Q: How does a nanobody grip a helical surface where greasy side chains lie among carboxylates that are costly to strip of water? That is the problem at this site on a DUF2277 domain-containing protein.

The target is: MCRNIKKLRDPERAPTDDEIALAALQFVRKVSGYQKPSRANQAAFDAAVVEISTATRRLFDQLPLPPANPPDSQPA

The starting nanobody is: QLQLVESGGGLVQAGGSMRLSCAASGTVIILRMGWHRQAPGKQRELVAKISIGRTEYDDSVKGRFTISRDNTKNTVYLQMNSLKVEDTAVYYCAATTLLDLKKEYWGQGTQVTVSS

Co-folded model of the target and the binder:
């Protein structure tokens, strides 16, 4: 499993739903301490992934395309 | 595997309202859920779709139908207002999951009949 969440902002295209959901899954795993939640916590875990994915999509819908810069972090 | 079960269909008078529900069973992350319909003798067509952060509606239902989802119950709803005879169809729930991104899962369908 990748230790860092992949940067998804790209001048060529918007991220796919899959890419956003996988990033959200990494975030929820890291902050919750669950690699795989218990059955009792599965619904809450999965809902959090979808909700964070939703917020992330809204962010990208509001951001302009980035300039053609190196892939490391950069100002908008 | 994912199973989808629709409910809430039936007979309604034109101008009336109806709410469809689709419950997904299974412990999977569902990225997209939506409703399609098929009238007699016609091809199945998209009615409404909800993905992460986005909704989409067929033009014929905009302003009358509202799709929503409850992620904690893995359930999608279709609120149908101002129903027309032309809305008569079998309504099918569809969903796509994170782990099987190219496979679309379908429910059995529920009949909606709008009488004049």
């Amino acid at each position: 499993m990748c230790r860092n969440i992949k940067k998804l902002r790209d001048p060529e295209r918007a991220p796919t739903d899959d890419e956003i959901a996988l990033a959200a899954l990494q975030f929820v795993r890291k902050v919750s301490g669950y690699q795989k939640p218990s059955r009792a916590n599965q619904a809450a875990f999965d809902a959090a992934v979808v909700e964070i994915s939703t917020a992330t999509r809204r962010l990208f819908d509001q951001l302009p395309l980035p300039p053609a810069n190196p892939p490391d972090s950069q100002p908008a | 595997q994912l199973q989808l079960v629709e409910s809430g269909g039936g007979l309604v008078q034109a101008g009336g309202s109806m709410r469809l529900s689709c419950a997904a069973s299974g412990t999977v992350i569902i990225l997209r859920m939506g409703w399609h319909r098929q009238a007699p003798g016609k091809q199945r067509e998209l009615v409404a779709k909800i993905s992460i952060g986005r909704t989409e509606y067929d033009d014929s239902v905009k302003g009358r139908f509202t799709i929503s989802r409850d992620n904690t119950k893995n359930t999608v709803y279709l609120q149908m207002n101002s129903l027309k005879v032309e809305d008569t169809a079998v309504y099918y729930c569809a969903a796509t999951t994170l782990l099987d991104l190219k496979k679309e899962y379908w429910g059995q369908g529920t009949q909606v009949t709008v009488s004049s």

A: It begins with binder Ile29, Ile52 and Leu98 lying against the helices, and binder Arg32 and Arg54 pairing with aspartates. Numbering is sequential along each chain, with no antibody scheme. All structures and outcomes here are predicted by a model, and none is measured. Each variant is built on the best design so far, the template.

Q: Binder Ile52 rests on target Asp17, Ile20 and Ser53, and Leu98 on target Ala21 and Leu22. What does I52Q/L98W do?

A: It scores below the template. No reliable pose emerges, so added polarity at 52 and added bulk at 98 are only possible causes.

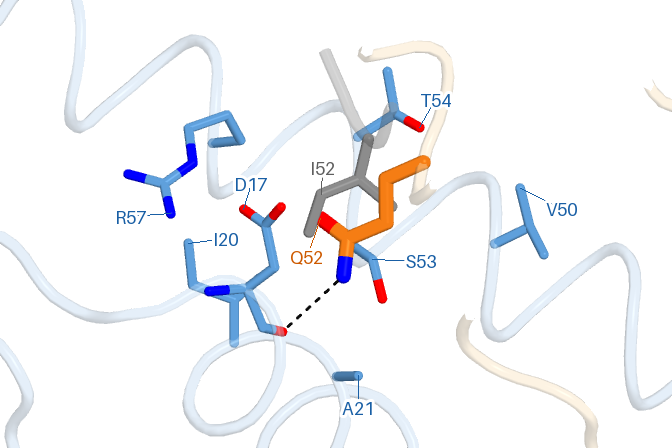
I52Q near target Asp17, Ile20 and Ser53, with the old side chain gray, the new one orange and target residues blue. Throughout, dashed lines are the polar contacts of just the one model drawn; the discussion ignores those that don't recur across predictions.

Q: And I52L/K102S, which changes that isoleucine and a lysine with no lasting target contact?

A: This variant scores above the template and takes its place. Leu52 keeps the isoleucine's partners and also reaches target Arg57, while Ser102 stays unengaged. Leucine's branching farther from the backbone probably fits better, though neither replacement is tested alone.

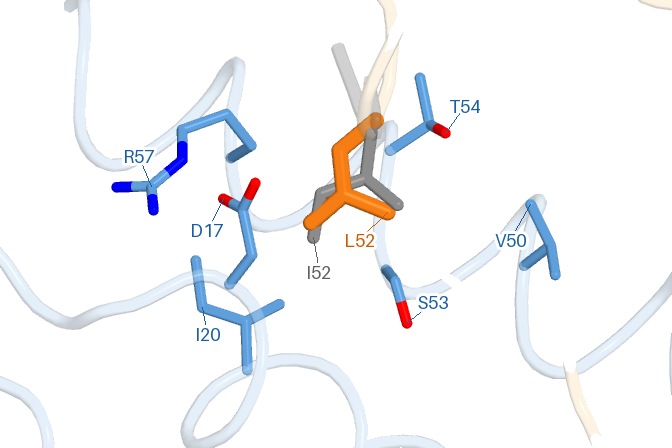
I52L beside target Asp17, Ile20, Ser53 and Arg57.

Q: Binder Ile29 lies on target Asp46 and Val49. Arg54 leans on target Arg57, despite their like charges, and forms a salt bridge with target Asp61. What about I29L/R54Y?

A: It is predicted to destabilize the complex greatly. The binder cannot be placed with confidence, but losing the charge that pairs with Asp61 is a plausible cost.

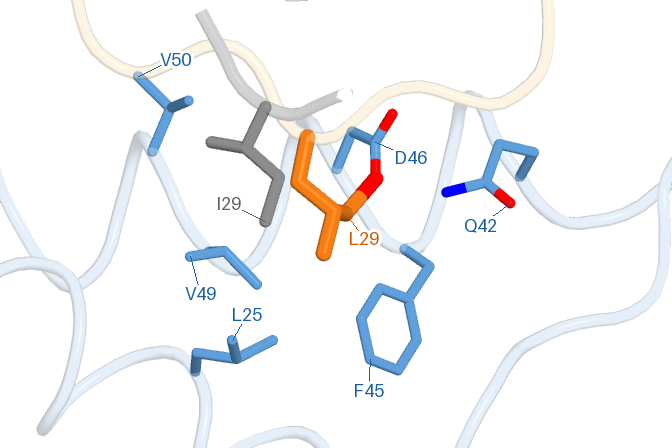
I29L near target Leu25, Asp46 and Val49.

Q: L52D/L98D puts acids at binder Leu52 and at Leu98, which now covers target Asp18, Ala21 and Leu22. How does it fare?

A: It scores below the template, with no dependable pose. The new carboxylates may be repelled by target Asp17 and Asp18.

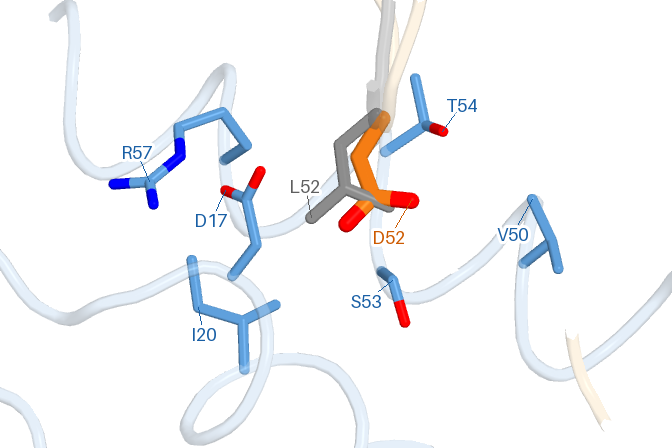
L52D laid onto the earlier pose, near target Asp17, Ile20 and Arg57.

Q: What of V28D/I29Q/R54Q? Binder Val28 only grazes target Asp46, while Ile29 and Arg54 sit as before.

A: The variant scores far below the template. Its placement is uncertain, but it removes both a hydrophobic contact and a salt-bridging charge, and either could matter.

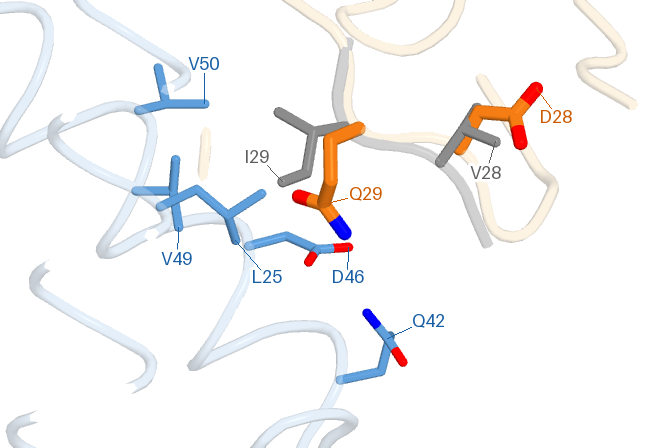
I29Q and V28D laid onto the earlier pose, near target Asp46 and Val49.

Q: I29W/L101R changes the isoleucine over target Val49 and a leucine resting on target Asp18. What happens?

A: Strong destabilization is predicted, and no pose is convincing. Tryptophan may be too large for the isoleucine's space, although this pair cannot separate the two effects.

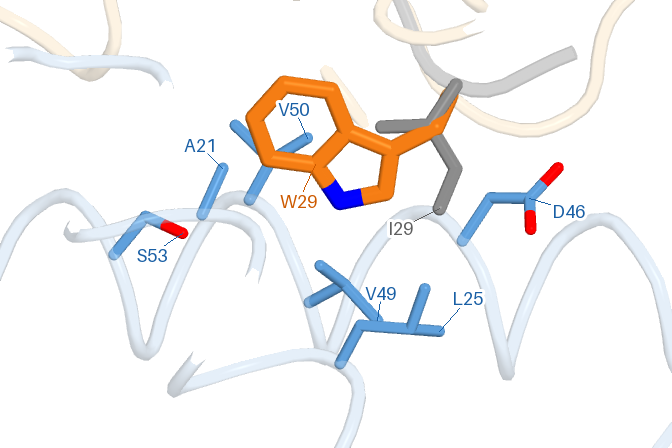
I29W laid onto the earlier pose, near target Leu25, Asp46 and Val49.

Q: Binder Gly53 brushes target Thr54, next to the Arg54 salt bridge. How does G53K/R54K compare?

A: It scores far below the template and lacks a trustworthy pose. Lysine keeps the charge but may not reproduce arginine's reach and flat end; alternatively, the loop may need its glycine.

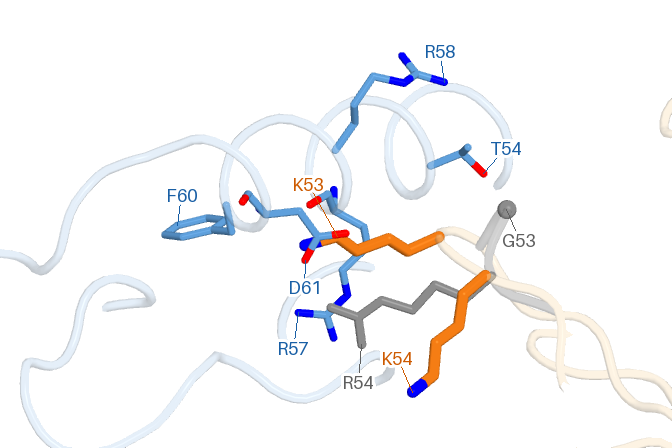
G53K and R54K laid onto the earlier pose, near target Thr54, Arg57 and Asp61.

Q: In this template, binder Ile30 just meets target Val50, and Arg32 only skims target Asp17. What does I30V/R32L give?

A: The pair is predicted to stabilize the complex and is carried forward. Val30 still grazes Val50, Leu32 has no steady partner, and binder framework residue Asn71 gains contact with target Glu51. These small shifts do not clearly explain the gain.

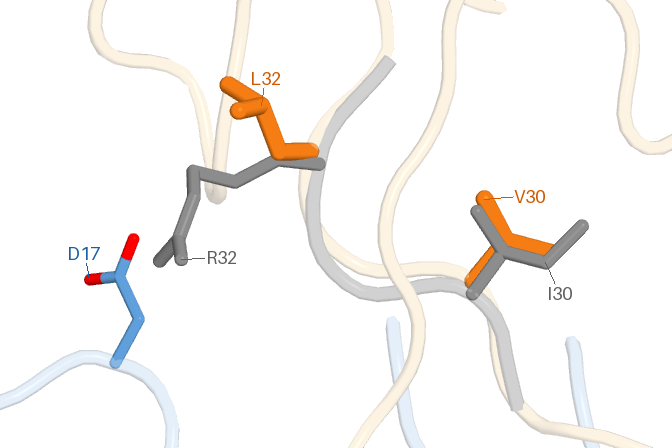
I30V and R32L with target Asp17.

Q: And L101R/E104T? Binder Leu101 lies against target Asp18, while Glu104 has no regular partner on the target.

A: It scores above the template and succeeds it. Arg101 forms a salt bridge with Asp18, which binder Leu99 now also touches and hydrogen-bonds through its backbone. Thr104 stays unengaged. Better charge matching is the likely reason, which also casts suspicion on tryptophan in I29W/L101R.

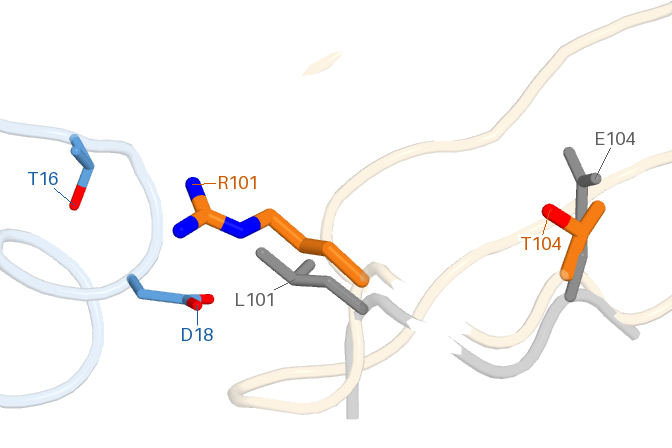
L101R and E104T with target Thr16 and Asp18.

Q: V28G/L31V/L32R alters the binder's CDR1 loop, where Val28 grazes target Asp46, Leu31 covers target Asp17, Asp18 and Ala21, and Leu32 is free. What follows?

A: Stabilization is predicted, so this becomes the template. The restored Arg32 pairs with target Asp18, Gly28 and Val31 touch only lightly, and binder Ile29 extends to target Leu25. Smaller side chains may let the loop settle differently, but no single replacement can be credited.

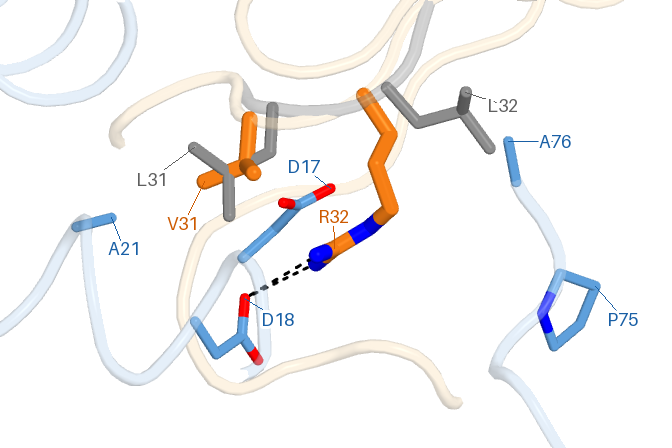
L31V and L32R near target Asp17, Asp18 and Ala21.

Q: Binder Ser51 hydrogen-bonds to target Asp17. What if it changes along with the bridging Arg54 and the Leu98 over target Ala21, in S51R/R54S/L98F?

A: That scores below the template. Arg51 turns to target Asn69, Asp72 and Ala76, and Phe98 reaches target Leu25, which binder Ile29 loses. Ser54 gives up target Arg57 and Asp61. The new contacts, including a salt bridge to Asp72, apparently fail to repay those lost on the helices.

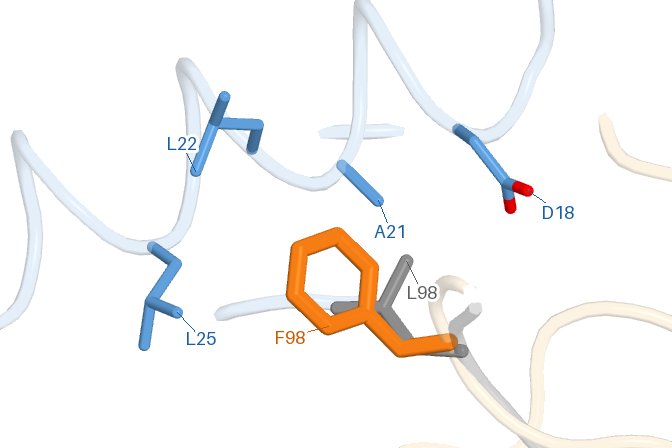
L98F near target Ala21, Leu22 and Leu25.

Q: How about R54Y/L98R, at the same Asp61 bridge and Ala21 patch of the target?

A: It scores far below the template. Tyr54 lies against target Arg57 and hydrogen-bonds to Asp61, and Arg98 keeps the leucine's partners, but binder Leu99 leaves target Leu22. A neutral hydrogen bond may be a poor substitute for an ion pair, and a charge may sit badly on the nonpolar patch.

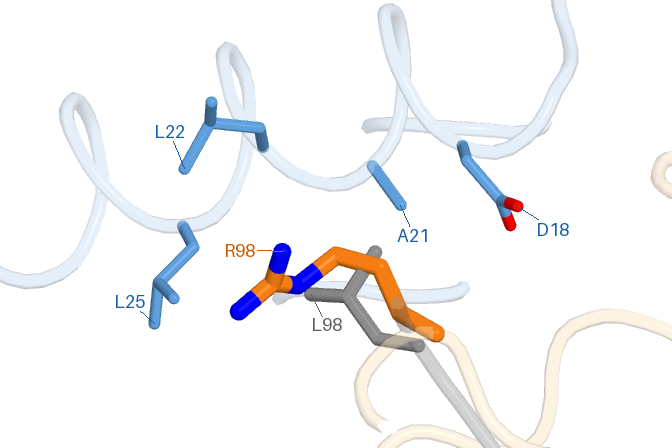
L98R near target Asp18, Ala21 and Leu22.

Q: G28V/L52I restores starting residues where binder Gly28 skims target Asp46 and Leu52 spans target Asp17, Ile20, Ser53 and Arg57. What is the result?

A: The complex is predicted to be greatly destabilized. Val28 touches as lightly as glycine, whereas Ile52 loses Ile20 and Arg57. That supports a preference for leucine's shape, though glycine's flexibility could count too.

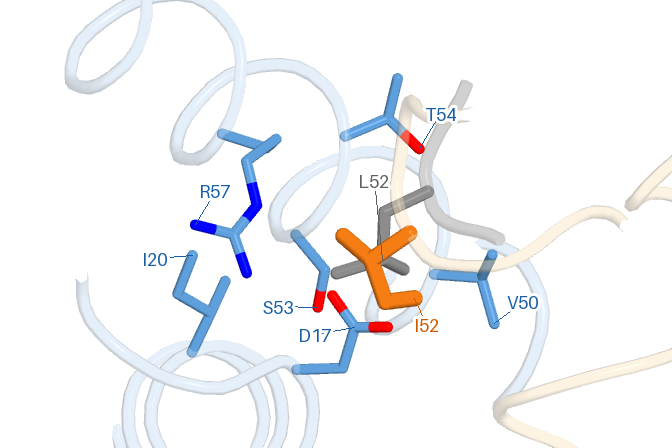
L52I beside target Asp17, Ile20, Ser53 and Arg57.

Q: Binder Leu98 and Leu99 share target Leu22, and the Leu99 backbone bonds to target Asp18. What does L98M/L99R do?

A: It scores about level with the template, which stays. Met98 covers target Ala21, Leu22 and Leu25, while Arg99 only grazes Asp18 and Leu22. A flexible nonpolar chain seems acceptable at 98, though a gain and a loss might be cancelling.

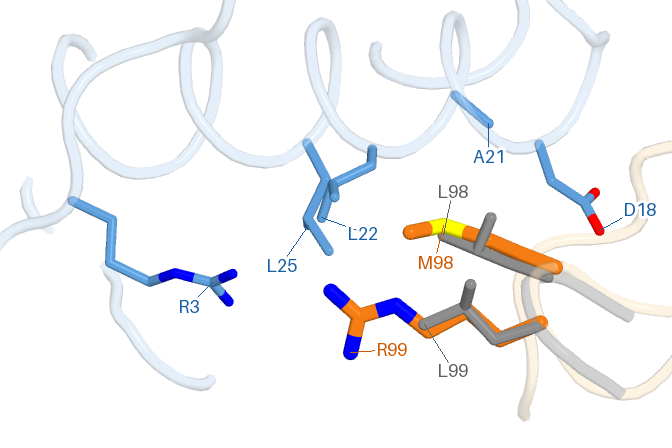
L98M and L99R near target Asp18, Leu22 and Leu25.

Q: G28Y/V31N/R101H changes light contacts: Gly28 with target Asp46, Val31 around target Asp18, and Arg101, which by now only brushes Asp18. How does it score?

A: Far below the template. Asn31 hydrogen-bonds to Asp18 and Tyr28 remains marginal, but His101 disengages and binder Leu99 loses target Leu22. Less positive charge near the acids, or a stiffer CDR1, could be responsible.

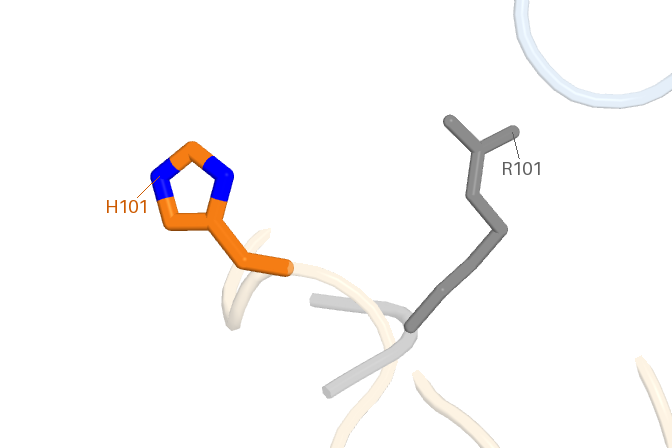
R101H, with the old binder laid onto the new pose and no target residue close enough to draw.

Q: And I29P/S51G/L98N? Binder Ile29 lies on target Leu25, Asp46 and Val49, Ser51 bonds to target Asp17, and Leu98 covers its usual patch.

A: A large destabilization is predicted. Pro29 loses Leu25, Gly51 loses the hydrogen bond, and Asn98 keeps only target Ala21, bonding to its backbone. Poorer coverage of the target's leucines probably contributes.

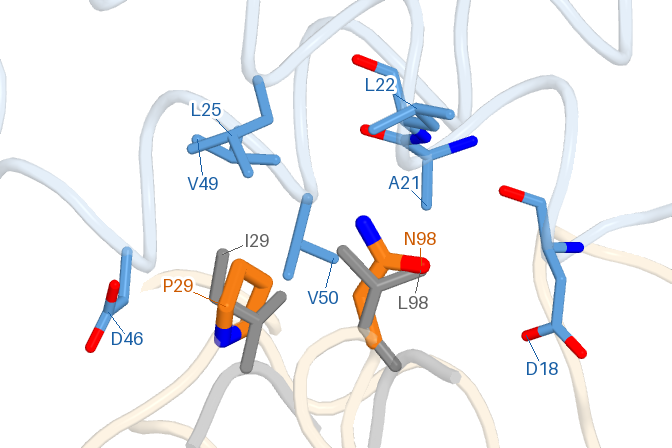
L98N and I29P near target Ala21, Leu22, Leu25 and Val49.

Q: What about L98I/L99E/R101L, along the binder's CDR3 loop facing target Asp18 and Leu22?

A: This variant scores far below the template. Ile98 reaches target Leu25 as binder Ile29 loses it, Leu101 rests on Asp18, and Glu99 has no lasting contact. Adding an acid and removing a base beside Asp18 likely works against the loop.

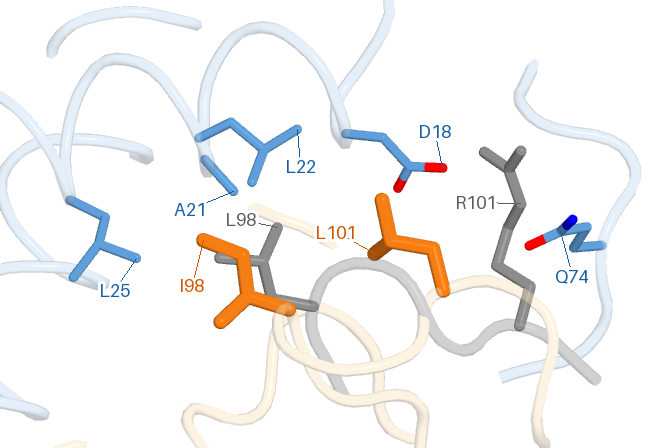
L98I and R101L near target Asp18, Leu22 and Leu25.

Q: L52H/L99V/R101V changes the leucine over target Ile20, plus Leu99 and Arg101 beside target Asp18. What is predicted?

A: It is predicted to destabilize the complex sharply. His52 keeps the leucine's partners and adds a hydrogen bond to the backbone of target Asp17, but Val99 detaches and Val101 is peripheral. The cost may lie in burying a polar ring or in losing the Leu99 contacts.

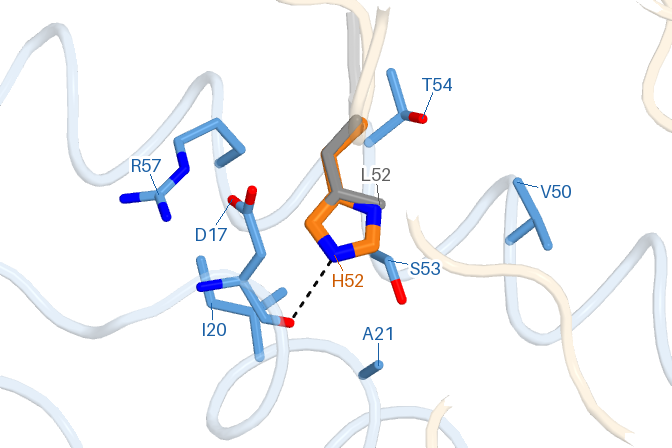
L52H beside target Asp17, Ile20, Ser53 and Arg57.

Q: And S51G/R54A, at the binder residues bonded to target Asp17 and Asp61?

A: It scores far below the template. Gly51 scarcely meets Asp17, and Ala54 has no steady partner. New CDR1 contacts with target Asp17, Gln42 and Asp46 appear, but seemingly cannot replace the lost polar anchors.

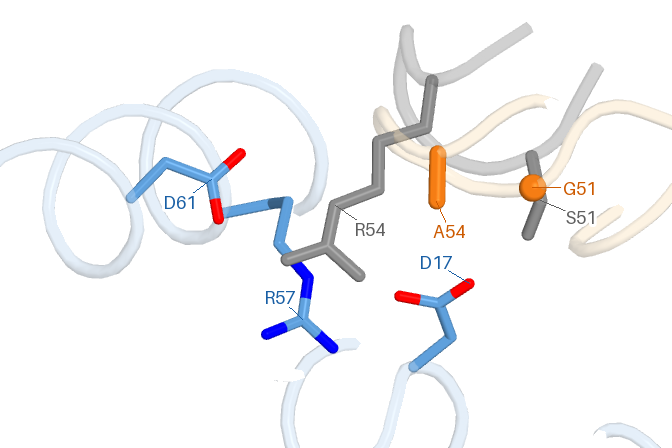
R54A and S51G with target Asp17, Arg57 and Asp61.

Q: Which design comes out best overall?

A: The template reached with V28G/L31V/L32R, which scores far above the start and has a confidently predicted interface. Its net replacements are V28G/I30V/L31V/I52L/L101R/K102S/E104T.

Its sequence is: QLQLVESGGGLVQAGGSMRLSCAASGTGIVVRMGWHRQAPGKQRELVAKISLGRTEYDDSVKGRFTISRDNTKNTVYLQMNSLKVEDTAVYYCAATTLLDRSKTYWGQGTQVTVSS

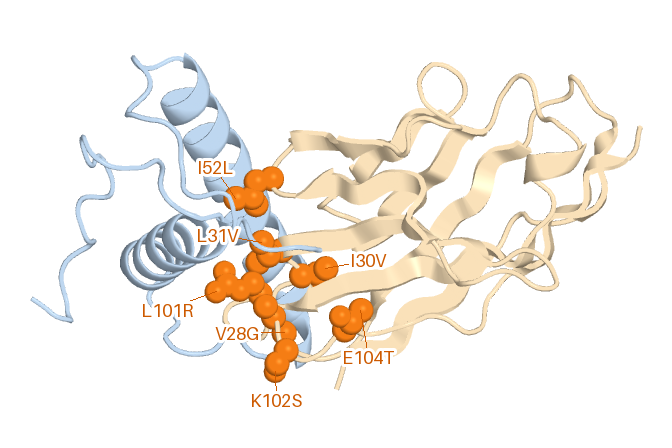
The final complex, with the target pale blue, the binder pale orange and side chains that differ from the start as orange spheres.

Q: So what does this target want from a binder?

A: The predictions favor well-fitting nonpolar side chains on the helices: binder Ile29 over target Leu25 and Val49, Leu52 against target Ile20 and Arg57, and Leu98 over target Ala21 and Leu22, where methionine may also serve. Around them, they favor partners for the acids: binder Arg54 for target Asp61, Ser51 for target Asp17, and Arg32 and the Leu99 backbone for target Asp18, with binder Arg101 nearby and small residues at 28 and 31.

Because replacements come in groups, each preference is an inference. The predictions nonetheless argue against replacing Arg54 or Ile29, putting polar groups at 52 or 98, bringing acids toward target Asp17 and Asp18, and trading these anchors for new contacts at the edges.